The target was the bacterial regulatory protein RecX.

Target sequence: MKRPKSKKPDAQAPEAPQARRVALDLLARREHSTSELRRKLRARGVEDTDAEEALQRLSHERLQSDARYAEVYAESRATRGYGPVRIAAELRERGVAPELIARCVEPDGAQWAARARDARCKRFGAVIPRDLKERARQVRFLQYRGFTHEQIHCVLKADAQVADDLRQ

Starting binder sequence: MARLTEEQRREAERLARRYEAGELSPAEMRRHARKLRRWLGSPAVRRHAATADRYPEHALRLFLALIALSGSGAFFRRYRRR

Folding the sequences together gives this model.
């Protein structure tokens, strides 16, 4: 049983530098969003006012940056074969502002069709499916990876002639 | 956090001065950031190699800030307050 021997601390609470130390140790391991750092500081018992002061200072010093976090996160996820829809949703869950997300995972970028093509080839091989069941299976996979309908269509459209053949 | 030798601490102070004076190229920042990461010593910090390659200035500032938390000396006190 934990029973602290309490003498109340004076009005100046100790450990304000602890928030900065904890946050820098976390940032040394990887990039973090402001929201993620706040949650981890709270979980380690840092008072909310101390956490907000540390986060503001770290952001001002550019030791923490949601913009840099989003770029690093998006590139890592894209390299692992995830698409812009899923990456955007993951960044939103991590508290990144919509403007920063839009800059990192612009769905209209030509790069995403290439990434969808690579993800498909890695999972299914190079041959574009003619069979409607297999085509639907590959569509569901690419949707799960977070590619847009337009990107998936682009990847599975070998050319207009192949698409016409499948309809017949 | 690993304790730095006196020589390492003095080298970090010299490096911080050069950084503040604008004397480091991105390649130099990357090289020095990797060195400082090695001095700080934890396996988790060592996994940040890609950050140093893509964001060498950020990595350098981060590791100098970590060293400054454990250091002494007037220059590091000013650096921590920035």

Binding was never measured, and all structures and outcomes described here are computational predictions.

## Mutant 1: Ala65Leu

Ala65, in the binder's fourth helix, rested against target Leu24. With Ala65Leu, the predicted interaction lost strength against the starting design, which remained the template. The leucine reached target Leu63 as well as Leu24, but binder Leu62 lost target Leu27 and the contacts of binder His48 rearranged. The larger side chain probably disturbed the fit of its neighbours.

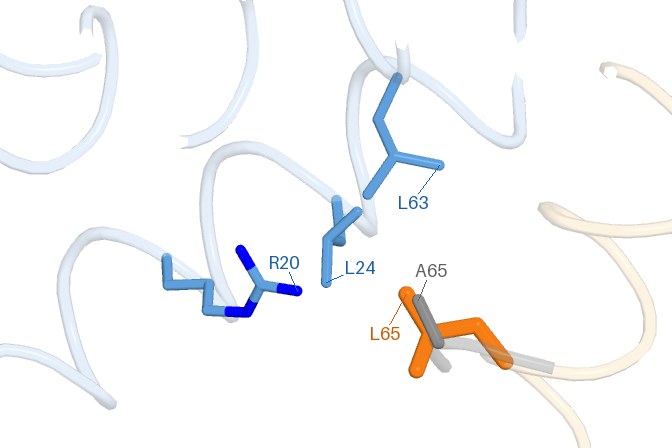
Ala65Leu near target Arg20, Leu24 and Leu63, with the old side chain gray, the new one orange and target residues blue. These views use one predicted model apiece and draw its polar contacts as dashes; the description keeps to bonds found in a majority of the models.

## Mutant 2: Tyr55Trp/His58Tyr/Arg81Asp

Binder loop residue Tyr55 lay against target Arg68 and hydrogen-bonded to Glu71. In helix 4, His58 hydrogen-bonded to target Glu31 and Arg68 and touched Leu63, while Arg81 in helix 5 grazed target Arg57. Introducing these substitutions was predicted to impair binding severely, and no reliable bound arrangement emerged. Larger rings may have disrupted the hydrogen bonds, although no single substitution could be blamed.

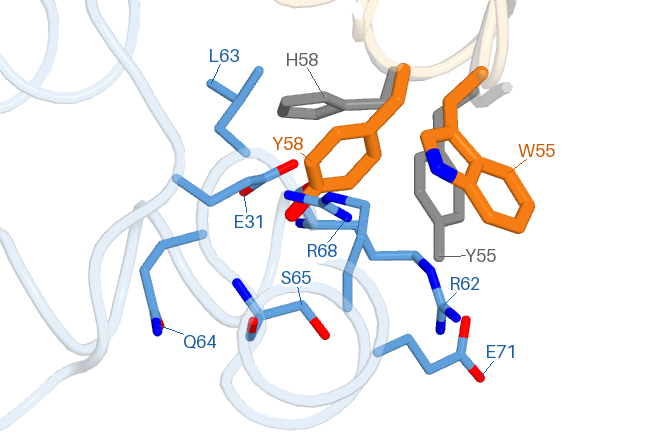
His58Tyr and Tyr55Trp, laid onto the template's pose, near target Glu31, Leu63, Arg68 and Glu71.

## Mutant 3: His48Asn/Arg54Lys/Leu62Met

Binder loop residue His48 nestled against target Ala28, Arg29 and Arg30 and hydrogen-bonded to their backbone. Arg54 in helix 3 formed salt bridges with target Glu71 and Glu75, and Leu62 in helix 4 touched target Leu27. The substitutions seemed to leave predicted affinity intact and were not retained. Asn48 kept only the bond to Ala28 and Lys54 scarcely reached Glu71, whereas Met62 contacted target Leu24, Leu27 and Leu63. Wider hydrophobic packing may have offset the polar losses.

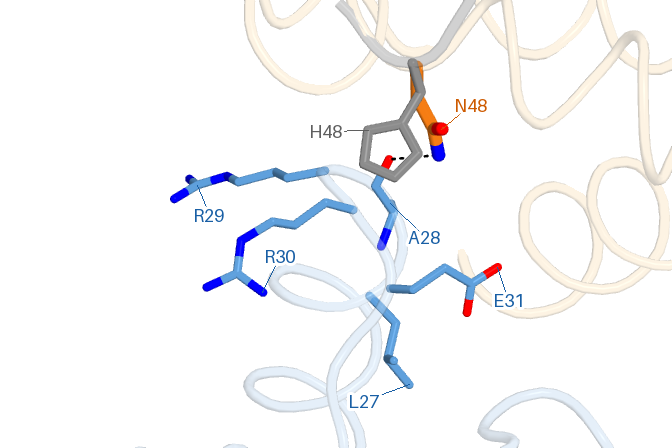
His48Asn beside target Leu27, Ala28, Arg29, Arg30 and Glu31.

## Mutant 4: Val45Leu/Ala50Glu

Binder loop residue Val45 only brushed target Ala28, and Ala50 in helix 3 had no stable partner. Predicted recognition of the target was better in this mutant, which became the template. Leu45 settled against Ala28 and binder Ala65 gained target Leu63, although binder His48 lost some backbone bonds. Since Glu50 made no lasting contact, the longer reach of leucine was a plausible explanation, but it was not tested alone.

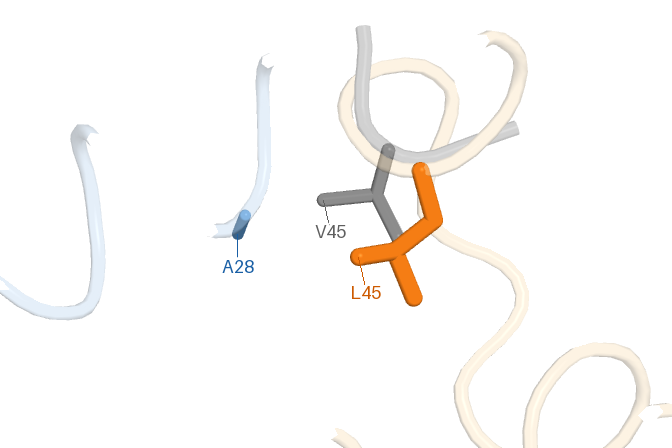
Val45Leu beside target Ala28.

## Mutant 5: Glu57Pro

Glu57, in binder helix 4, formed a salt bridge with target Arg62. Glu57Pro was predicted to be highly detrimental relative to the template. The bridge disappeared, as did the contacts of binder Arg61 and Ala65 with target Arg62 and Leu63, respectively. Proline lacks both a charge and a backbone amide hydrogen, so it may also have distorted this central helix.

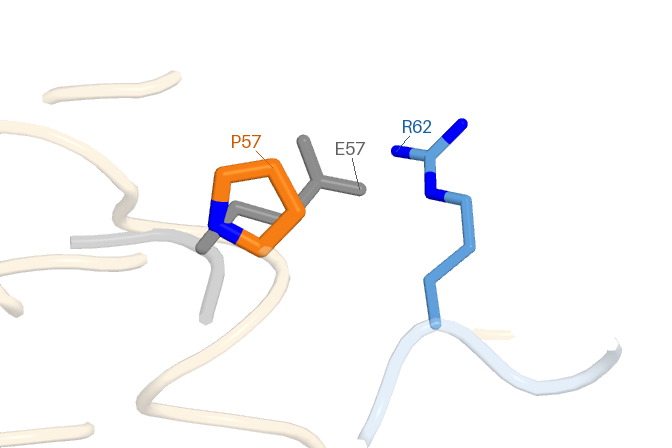
Glu57Pro beside target Arg62.

## Mutant 6: Ala44Lys/Leu66Met

Binder loop residue Ala44 lightly touched target Ala28 and Arg29, and Leu66 in helix 4 lay across target Leu24 and Ala28. The mutant was predicted to bind worse. Lys44 paired with target Asp25 and leaned on Arg29, but Met66 kept only Ala28. The new salt bridge may not have compensated for the lost packing on Leu24.

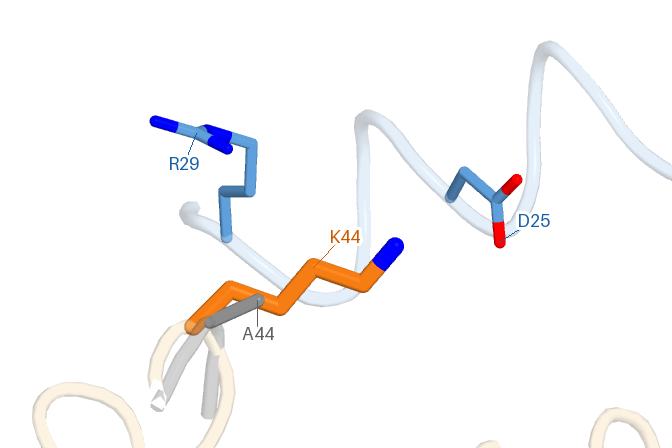
Ala44Lys near target Asp25 and Arg29.

## Mutant 7: Ala44Gln/His48Trp/Arg61Ser

Beyond the slight contacts of binder Ala44, His48 now hydrogen-bonded to the backbone of target Leu27 and Ala28, and Arg61 in helix 4 to that of target Glu61 and Arg62. The modelled interaction lost much of its strength. Gln44 found no partner, Trp48 merely leaned on Leu27, and Ser61 hardly reached Glu61. The binder shifted, pulling its Leu45 and Leu66 off the target. Removing backbone anchors at two sites probably loosened the whole interface.

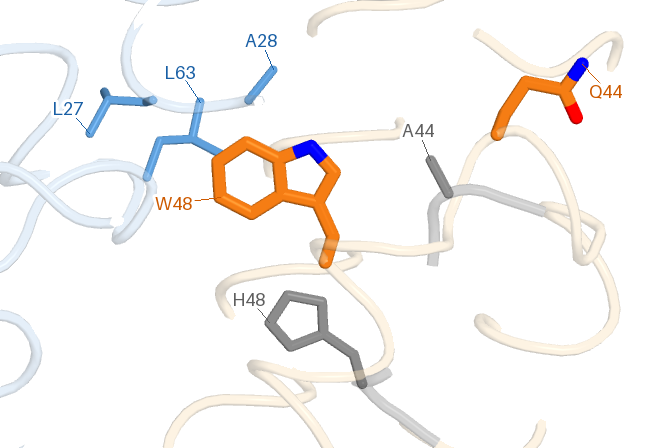
His48Trp and Ala44Gln near target Leu27, Ala28 and Leu63, with the old binder laid onto the new pose.

## Mutant 8: Ser70Arg

Ser70, in binder helix 4, had no persistent contact with the target. Introducing Ser70Arg improved predicted binding, and the mutant became the template. The arginine formed a salt bridge with target Asp25, and the other contacts were preserved. Its long, positive side chain apparently reached a carboxylate that serine could not, without displacing the hydrophobic residues nearby.

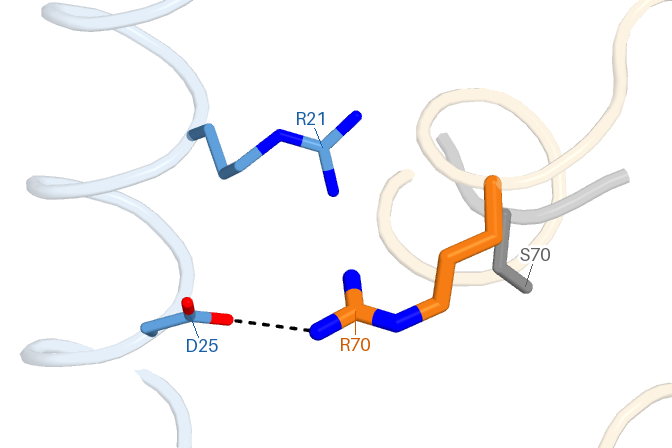
Ser70Arg near target Arg21 and Asp25.

## Mutant 9: Leu66Lys

Binder Leu66 still spanned target Leu24 and Ala28. Leu66Lys seemed to diminish predicted affinity. The lysine kept Leu24 and paired with target Asp25, but the binder moved, and Ala28 lost its contacts with position 66 and binder Leu45, along with its hydrogen bond to binder His48. A second positive charge for Asp25 was probably poor compensation for this packing.

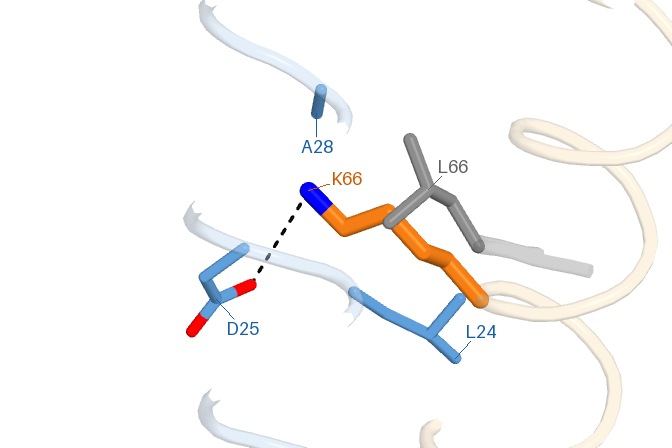
Leu66Lys near target Leu24, Asp25 and Ala28.

## Mutant 10: Leu15Ile/Pro43Arg/Arg78Ala

Binder Leu15 in helix 1, Pro43 in a loop and Arg78 in helix 5 all lacked stable target contacts. Modelled recognition was better in this mutant, which was adopted as the template. None of the new residues engaged the target either, although binder Arg47 came to rest on target Arg29 and Arg30 and binder Leu62 left target Leu27. The effect may have been conformational, and the contacts did not clearly explain it.

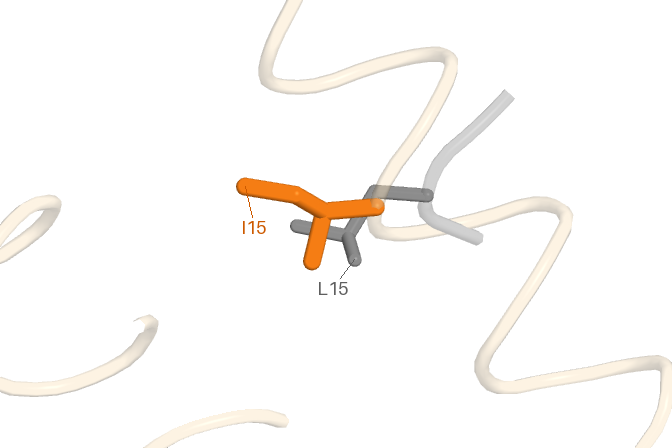
Leu15Ile, with no target residue close enough to be drawn.

## Mutant 11: His48Tyr/Tyr55Glu/Leu62Tyr

Binder His48 bonded to the backbone of target Leu27 and Ala28. Tyr55 lay on target Arg68 and Val72 and hydrogen-bonded to Glu71, while Leu62 touched target Leu63. The combination was predicted to be very damaging, and the model could not place the binder with confidence. Two bulky rings and an acid facing Glu71 could each have contributed.

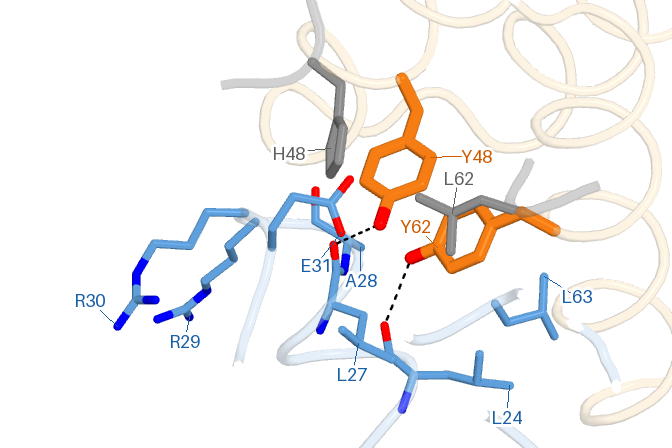
His48Tyr and Leu62Tyr near target Leu24, Leu27 to Glu31, and Leu63.

## Mutant 12: Leu66Pro

This substitution again replaced the binder leucine covering target Leu24 and Ala28. The mutant was predicted to bind far worse, with no dependable model of the complex. Proline probably both removed the hydrophobic reach of leucine and bent helix 4, which carried much of the interface.

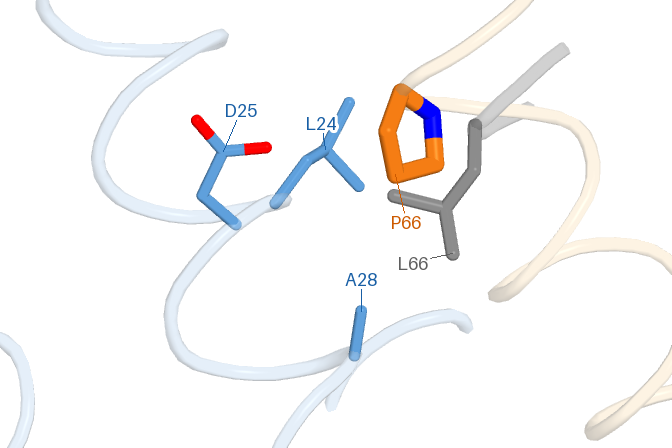
Leu66Pro near target Leu24, Asp25 and Ala28.

## Mutant 13: Leu45Arg/Arg54His/Arg61Lys

Binder Leu45 rested on target Ala28, Arg54 paired with target Glu75, and Arg61 bonded to the backbone of target Glu61. The computed interaction was much weaker than the template's. Lys61 preserved the backbone bond, but His54 lost the salt bridge, and Arg45 lay against the like-charged target Arg29 instead of Ala28. The changes at 45 and 54 were thus the likelier causes, though neither was isolated.

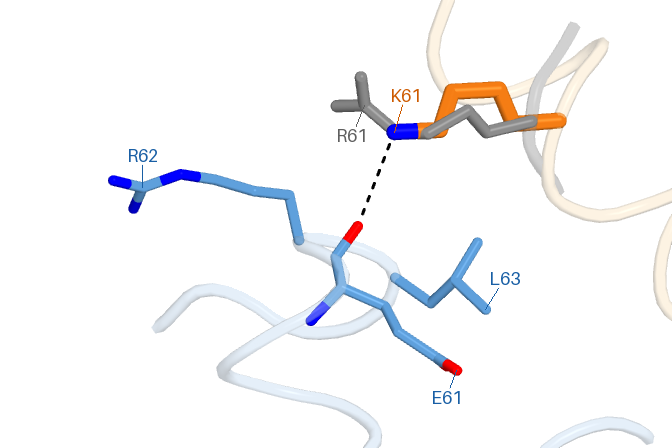
Arg61Lys near target Glu61, Arg62 and Leu63.

## Mutant 14: Leu66Phe/Arg80Lys

Binder Leu66 contacted target Leu24 and Ala28, and Arg80 in helix 5 made a backbone hydrogen bond with target Arg57. Introducing the pair greatly impaired predicted binding. Phe66 kept Leu24 but exchanged Ala28 for target Asp25, and Lys80 detached. Binder Arg47 and Arg54 also lost their partners. The ring may have fitted poorly despite being hydrophobic, but its effect could not be separated from that of Lys80.

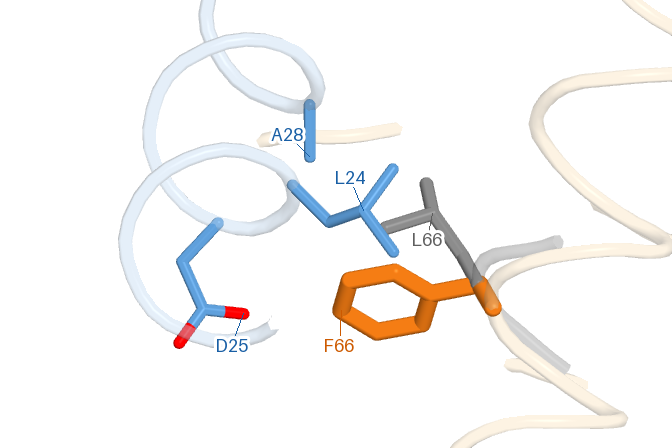
Leu66Phe near target Leu24, Asp25 and Ala28.

## Mutant 15: Tyr55Glu

Binder Tyr55, which touched target Arg68 and Val72 and bonded to Glu71, was now replaced alone. Tyr55Glu seemed to reduce predicted affinity. The glutamate lost the ring's packing and sat near the like-charged Glu71, and neighbouring Arg54 lost its bridge to target Glu75. Both poorer packing and repulsion probably mattered. The decline was smaller than in mutant 11, suggesting that the tyrosines introduced there had added to the damage.

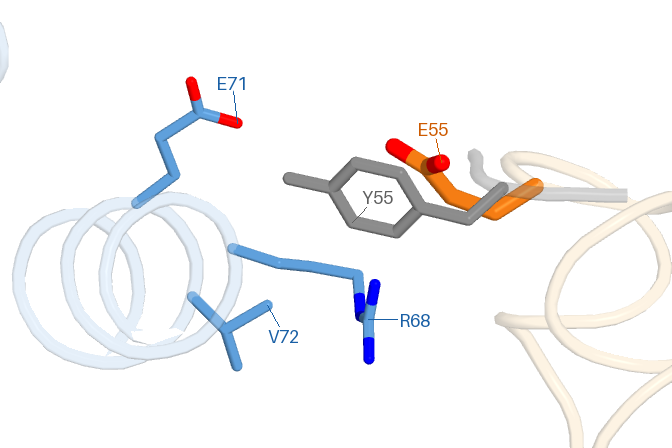
Tyr55Glu near target Arg68, Glu71 and Val72.

## Mutant 16: Arg47Ala

Binder loop residue Arg47 lay against target Arg29 and Arg30. In the Arg47Ala mutant, predicted recognition was essentially intact, and the template was kept. Alanine still touched Arg30 but not Arg29. Packing between like-charged side chains apparently contributed little, which also made it a doubtful explanation for the gain in mutant 10.

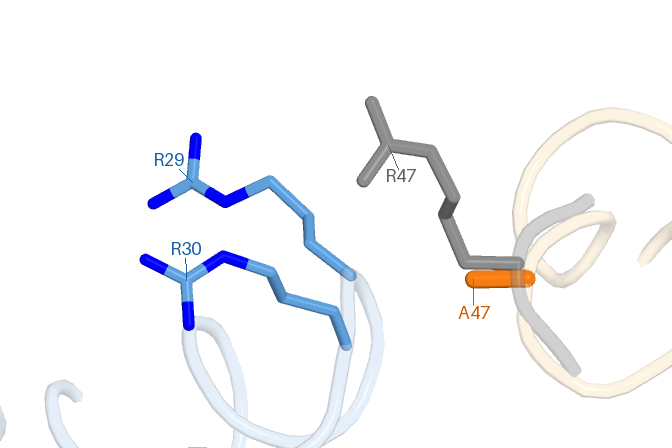
Arg47Ala near target Arg29 and Arg30.

## Mutant 17: Leu66Ala/Arg81Gln

Binder Leu66 covered target Leu24 and Ala28, whereas Arg81 only skimmed target Arg57. The pair was predicted to be strongly detrimental. Ala66 scarcely reached Leu24, Gln81 had no partner, and the binder shifted, with its Leu45 and Arg47 losing contact. Because Arg81 had touched so little, the shortened side chain at 66 was the more probable cause.

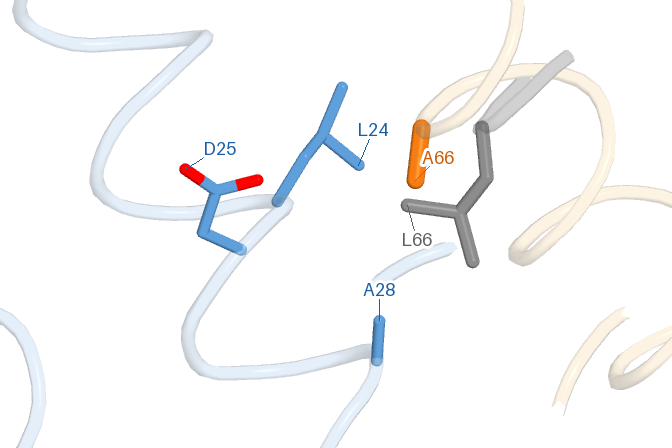
Leu66Ala near target Leu24, Asp25 and Ala28.

## Mutant 18: Ala44Ile/Tyr55Lys/Arg80Leu

Binder Ala44 grazed target Ala28, Tyr55 engaged target Arg68, Glu71 and Val72, and Arg80 made its backbone bond with target Arg57. The mutant was predicted to bind much worse. Ile44 settled on Ala28 and Lys55 paired with Glu71, but the lysine lost Val72 and lay against the positive Arg68. The bond at position 80 and the bridge from binder Arg54 to target Glu75 both vanished. Between oppositely charged target residues, a neutral ring may suit position 55 better than either charge.

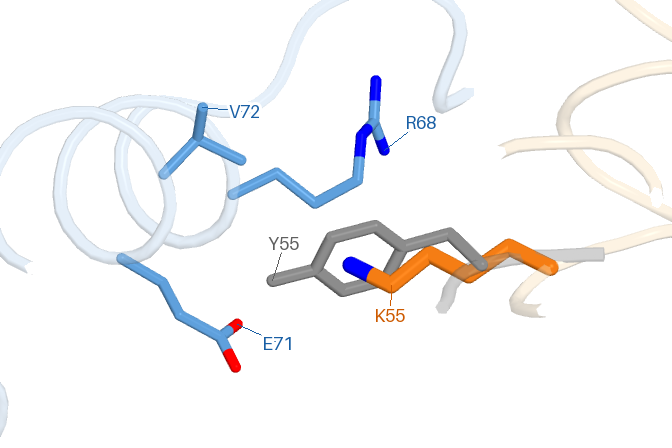
Tyr55Lys near target Arg68, Glu71 and Val72.

## The final design

The best design was mutant 10, which carried Leu15Ile/Pro43Arg/Val45Leu/Ala50Glu/Ser70Arg/Arg78Ala. It had a confidently modelled interface and was predicted to bind far better than the starting design.

Final binder sequence: MARLTEEQRREAERIARRYEAGELSPAEMRRHARKLRRWLGSRALRRHAETADRYPEHALRLFLALIALRGSGAFFRAYRRR

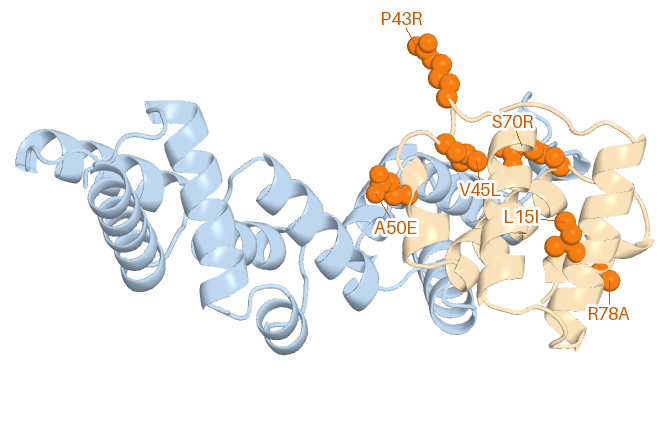
The final complex, with the target pale blue, the binder pale orange and side chains that differ from the start as orange spheres.

The predictions favored an intact helix 4 presenting aliphatic side chains to target Leu24, Ala28 and Leu63. Binder Leu66 was preferred to every replacement tried, alone or in combination, and position 65 favored alanine over leucine. Leu45, Leu62 and Leu69 completed this surface, with methionine tolerated at 62 in one combination.

Around this core, the favored design placed Arg70 against target Asp25, Arg54 against target Glu75, and Tyr55 across target Arg68, Glu71 and Val72. Binder His58 hydrogen-bonded to target Glu31 and Arg68, while His48, Arg61 and Arg80 made hydrogen bonds involving backbone atoms. Position 47 did not need a long side chain.

The predictions disfavored proline at binder positions 57 and 66, charge at 55 or 66, and combinations placing larger rings at 48, 58, 62 or 66. A new salt bridge was favored when it added to the existing packing, but not when packing was given up with it.